# Mutations in a nanobody designed against Pneumocystis BolA

Target, the BolA protein from Pneumocystis: MTARITAKKIEQALKERLDAVEAIIQDVSNGCGTSFRCKIVSERFANLNILARHRLVNNALKNEIDSLHAFSQEDYTPEEWNKLKENNVPK

Starting binder, a 122-residue nanobody (VHH): DVQLVESGGGLVQAGGSLRLSCAASGFTVIDYLMYWGRQAPGKGREWVSGISSYTGNAAYASSVKGRFTISRDNAKNTLYLQMNNLKPEDTALYYCARVDALIDGPYPNLYWGQGTQVTVSS

The predicted pose of the binder on its target:
């Protein structure tokens, strides 16, 4: 019996391996553990373009992602994450 | 109701230190990503530091890294920012915030206090 990949396991891995300050993970396969969507906030993304950020995450989660049907990610630095909120807050 | 009350600001000479406090009520600090931000006169808000829920992973803006330390005291439900080697450019209104983000939401929601003024003289 092979254990399913869970959102909690992915969150934990991102916090441990990429020093994420936030990792919001959704199983989009109705709990089957085969497809995930995530938002990741880490200083490790600073000065990296989108492709480099995706590579960094994919390398950190290589074993987990290899067993998935789909994995989509939004990768932010804490500064970028904060700026999204500033644009959403009325003066 | 969610409430955040900052304190510990003041006037300090360059090179000095201050410790800011953020007393939280209506929620438990350890359960959330918490931020410190600042706003200097005539400028937009600037993120300063954050601390992750439970794990306590800390992150810092490049302008304060090595000088500022974020921490929390779960028994007091309070967030702290230790600021060392202060510079005139650190002069700002400092505020703490609780960060709520959902996978389905387009933006995080921030709940923040009114702030505490820090003024660093040369």

The site on BolA included strand residues V21, E22, I24, Q26, R37, C38, K39 and V41, loop residues D19 and A20, and helical residues K15, E43 and much of the stretch from P78 to N88. Numbering is sequential along each chain and follows no antibody scheme.

All structures and binding effects described here were predicted by computation, and none was measured. Each mutant was made from, and compared with, the best design so far, called the reference.

## CDR3 and neighbouring contacts

L110N replaced a CDR3 leucine that only grazed target K85. The mutant was expected to bind more weakly than the reference. It could not be placed reliably on BolA, and so faint an original contact did not explain the decline.

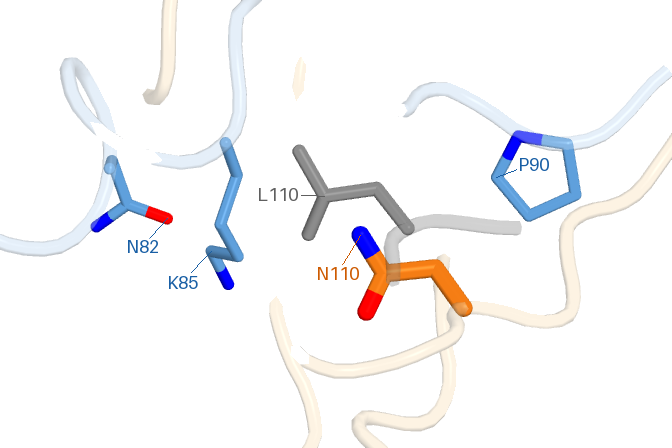
Binder mutation L110N, with the old side chain in gray, the new one in orange, and target N82, K85 and P90 in blue. Only one of the repeated predictions is pictured each time, with dashes for its possible hydrogen bonds; the text goes by what most predictions agree on, which may be fewer bonds.

I103V and P108L were made together. Binder I103 lay against target I24, Q26, R37, C38 and K39, with a backbone hydrogen bond to K39, while P108 rested on target W81. Predicted binding weakened, and the new contacts were uncertain. A shorter side chain at 103 or the loss of proline's rigid ring may have loosened the fit.

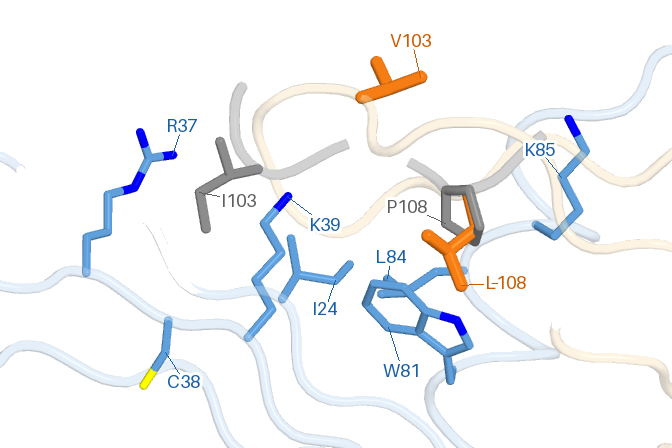
I103V and P108L laid onto the reference pose, near target I24, R37, K39 and W81.

S53E and Y107L altered a CDR2 serine hydrogen-bonded to target K15 and a CDR3 tyrosine touching target N88. Modelled affinity declined from the reference, and no dependable arrangement emerged. Glutamate can pair with lysine but may have been too long here, although its effect could not be separated from losing the aromatic ring.

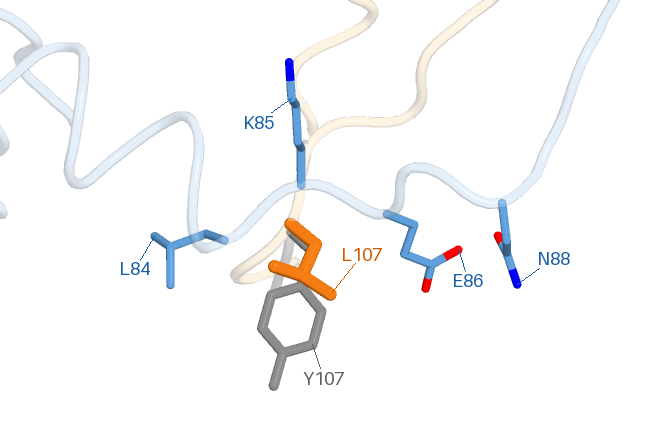
Y107L beside target L84, K85, E86 and N88.

I103V alone removed one methyl group from the side chain lying across the target strands. The computed outcome was negative for binding. The mutant's position was unresolved, but the result suggested that this surface needed the full reach of isoleucine.

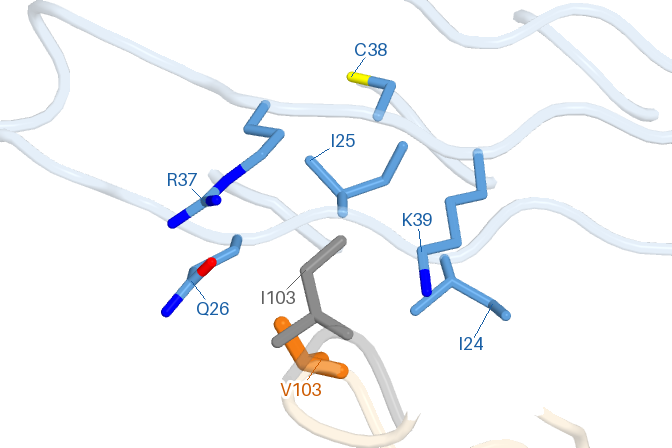
I103V beside target I24, Q26, R37, C38 and K39.

Y35F and V99S changed a CDR1 tyrosine resting against target N82 and a CDR3 valine with no lasting target contact. The predicted effect on affinity was detrimental. Without a trustworthy model of the complex, loss of the tyrosine hydroxyl and altered support for CDR3 both remained possible causes.

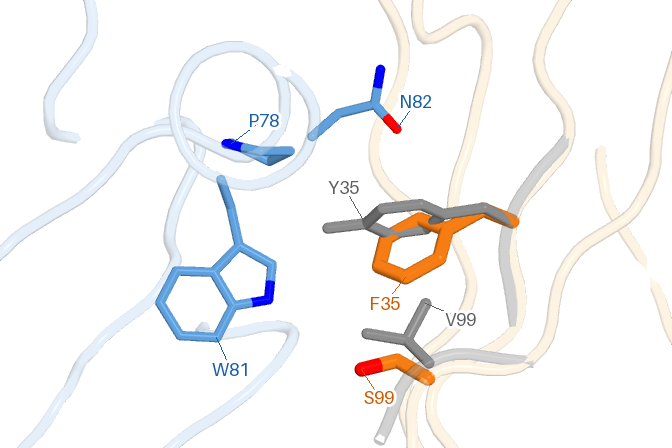
Y35F and V99S laid onto the reference pose, near target P78, W81 and N82.

## The CDR3 loop and the flank of CDR2

A59Y and G105Y enlarged two small residues. Binder A59 sat against target V21, E43 and P78, and the G105 backbone hydrogen-bonded to target K39. The prediction classed this mutant as affinity-reducing. Its contacts could not be assigned, though either ring might have crowded the interface.

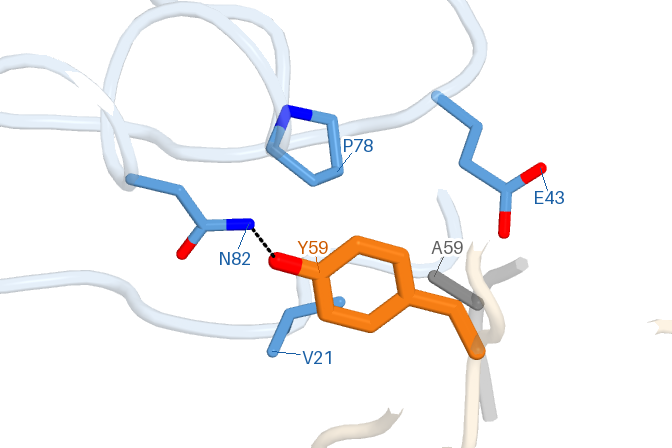
A59Y beside target V21, E43, P78 and N82.

G105Q and N109Y replaced the same K39-bonded glycine and an asparagine with no persistent target contact. The mutant was expected to bind far more tightly, and it became the reference, carrying both mutations forward. Q105 kept the backbone bond, Y109 settled against target K85, and binder Y35 gained a hydrogen bond to the backbone of target P78. An aromatic ring can cover the hydrocarbon part of a lysine, which plausibly extended the interface, but neither mutation was tested alone.

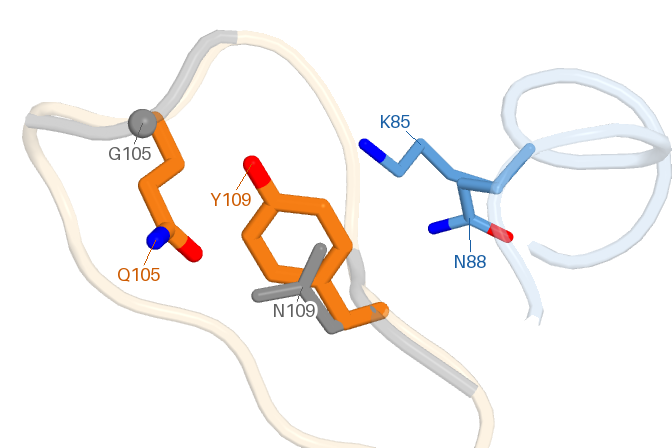
G105Q and N109Y with target K85 and N88.

I103P and Y107R came next. In this reference, I103 retained its strand packing and made backbone hydrogen bonds to target R37 and K39, while Y107 lay on target L84 and K85. Predicted binding weakened greatly. P103 kept only the packing against I24 and Q26 and the bond to K39, and R107 touched target L84 and E86. New contacts from binder A101, P108 and L110 did not compensate. Proline's short reach and missing amide hydrogen probably suited the strands poorly, though R107 may also have contributed.

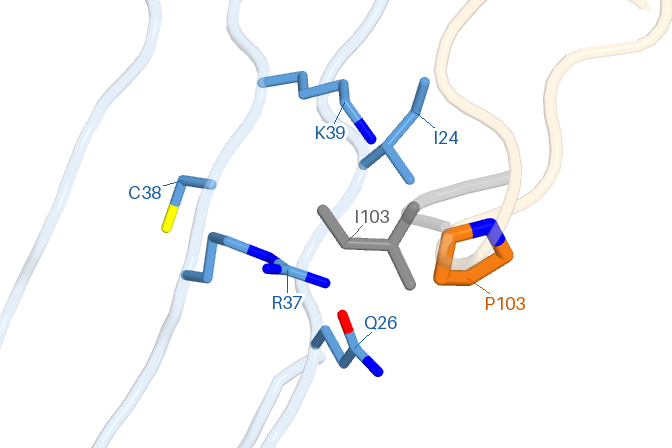
I103P beside target I24, Q26, R37, C38 and K39.

A58T changed a CDR2 alanine that just brushed target E43. Modelled affinity showed essentially no departure from the reference, and the mutation was not kept. Threonine only skimmed target V21 and E43, consistent with a peripheral position.

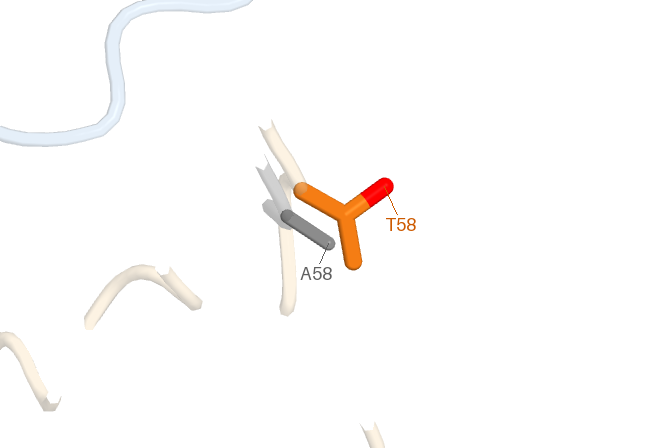
A58T, with no target residue close enough to be drawn.

I103E and Y107E introduced acids in place of the isoleucine on the target strands and the tyrosine on target L84 and K85. The computed outcome was strongly negative for binding, with no well-defined complex. Both positions had supplied nonpolar packing, and burying a carboxylate at either was probably costly.

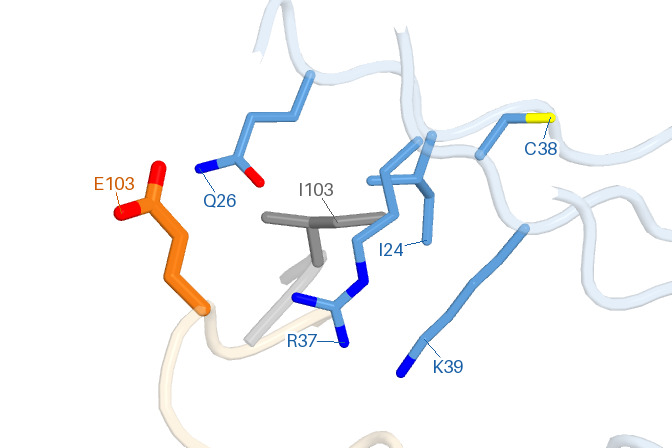
I103E laid onto the reference pose, near target I24, Q26, R37, C38 and K39.

## The target strands and the patch around K15

D104G removed a CDR3 aspartate that formed a salt bridge with target R37. The predicted effect on affinity was highly detrimental. Glycine made no stable contact, and neighbouring I103 lost its backbone bond to R37 and its packing against target R37 and C38. Binder R45, Y109 and Y111 gained contacts with target E86, N87 and V89, respectively. The missing side chain and added flexibility may have let the loop shift on the strands.

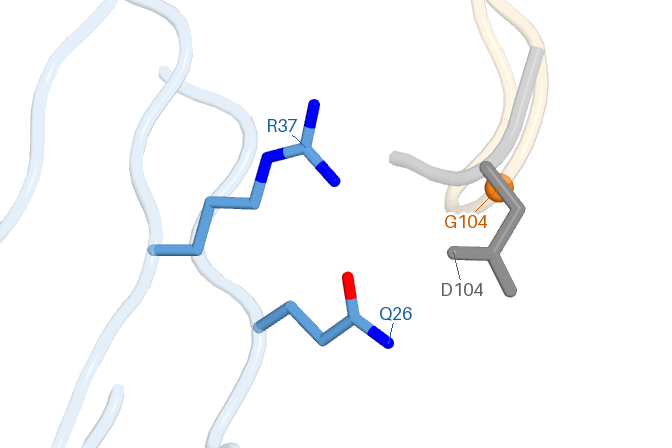
D104G beside target Q26 and R37.

S52Y and N57D both altered CDR2. S52 touched target V21, while N57 rested on target D19 and hydrogen-bonded to the backbones of target K15 and A20. The prediction classed the mutant as sharply affinity-reducing and left its placement uncertain. Tyrosine may have been too bulky, or the loss of asparagine's hydrogen-bond-donating amide may have mattered.

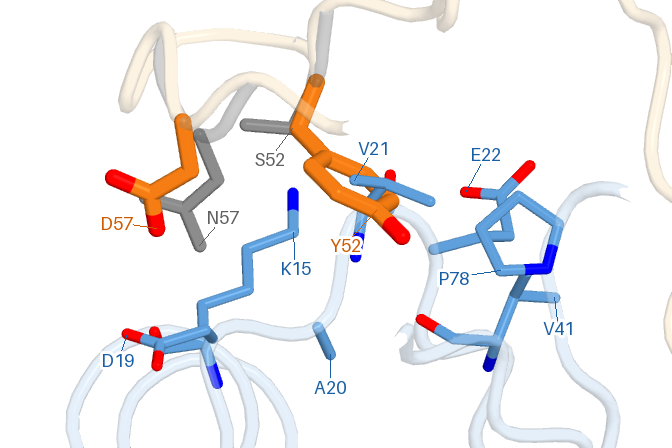
S52Y and N57D laid onto the reference pose, near target K15, D19, A20 and V21.

I103E alone replaced the side chain spanning target I24, Q26 and R37 to K39. The mutant was expected to bind far more weakly than the reference, and it yielded no credible binding geometry. Despite the nearby positive charges, this spot appeared to require a well-fitting hydrophobic group, in line with the valine and proline mutants.

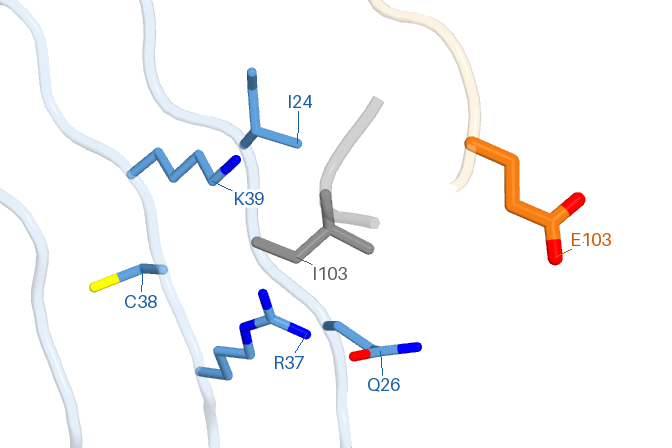
I103E superimposed on the reference pose, with target I24, Q26, R37, C38 and K39.

L102S exchanged a CDR3 leucine in only marginal contact with target I24 and K39. Predicted binding improved, and this mutant became the reference. Serine touched the same residues just as lightly, so the contacts did not explain the gain. A small polar group may simply have suited a position where leucine found little to pack against.

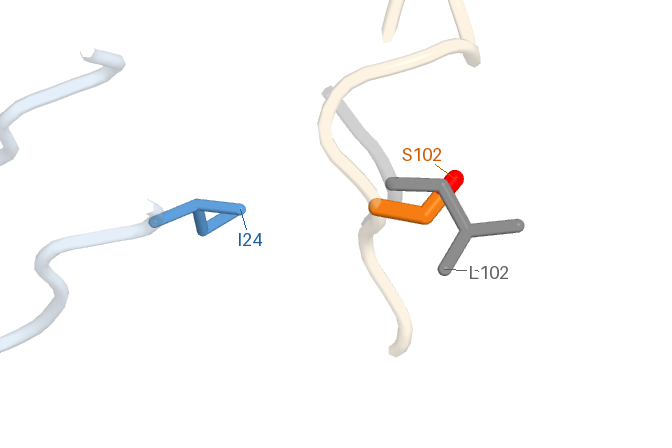
L102S beside target I24.

A59Y and D104Y were then combined. In this reference, A59 sat against target E43, while D104 now only grazed target Q26 and R37. Modelled affinity declined steeply. Y59 contacted target V21, E43 and P78, Y104 packed against and hydrogen-bonded to target Q26, and binder A101 reached target I24. However, binder Y35 lost its hydrogen bond to target P78, and W47 lost its packing on that residue. Crowding by Y59 would fit both mutants that carried it, although it was never isolated.

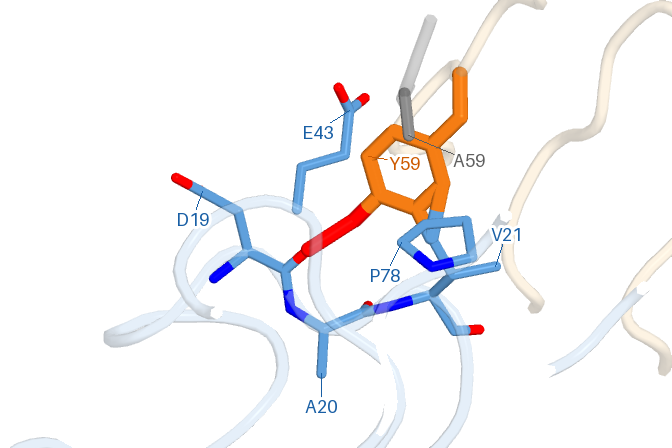
A59Y beside target D19, A20, V21, E43 and P78.

N57F replaced the asparagine that bonded to the backbones of target K15 and A20 and touched D19. The computed outcome was strongly negative for binding. Phenylalanine merely lay against K15. The bond from binder Y35 to target P78 also disappeared, as did the A59 packing and K65 salt bridge with target E43. The amide's hydrogen bonds probably helped position this whole side of the nanobody.

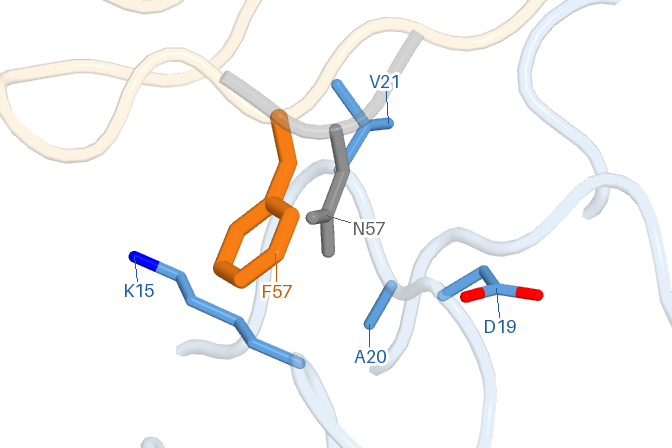
N57F beside target K15, D19, A20 and V21.

## The assembled interface

The best design carried L102S, G105Q and N109Y. It was predicted to bind far better than the starting nanobody, and its interface was modelled with confidence.

Final sequence: DVQLVESGGGLVQAGGSLRLSCAASGFTVIDYLMYWGRQAPGKGREWVSGISSYTGNAAYASSVKGRFTISRDNAKNTLYLQMNNLKPEDTALYYCARVDASIDQPYPYLYWGQGTQVTVSS

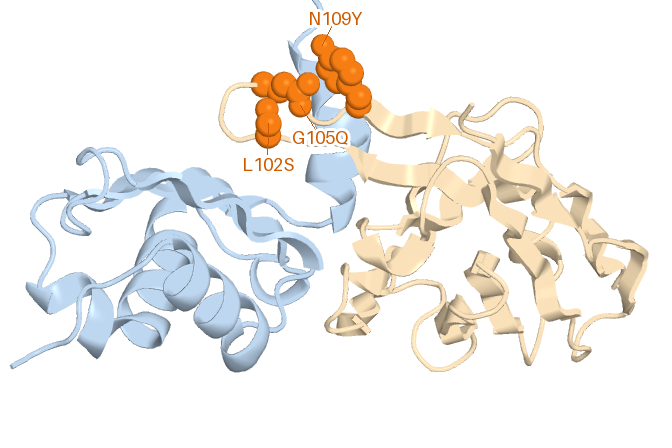
The whole final complex, with BolA in pale blue, the nanobody in pale orange, and binder side chains S102, Q105 and Y109 as orange spheres.

On the BolA strands, the predictions favored isoleucine at binder position 103, with backbone hydrogen bonds from 103 and 105 to the target segment R37 to K39. Beside it, they favored serine over leucine at 102 and keeping aspartate at 104, although its salt bridge did not persist in the final design.

Along target P78 to N88, the favored design presented ring-bearing side chains at Y35, W47, Y107 and P108. Q105 and Y109 were favored as a pair, but the Y109 contact with target K85 was not among the final contacts. In CDR2, the predictions favored an amide at 57 for the target backbone, accompanied by small residues at 52, 53 and 59 and by framework K65 paired with target E43.

The predictions argued against shortening or charging binder residue 103, and against glycine at 104, phenylalanine at 57 and asparagine at 110. Proline at 103, aspartate at 57, tyrosine at 52 or 59, and replacements of Y107 also looked unfavorable, though only on the evidence of paired mutations.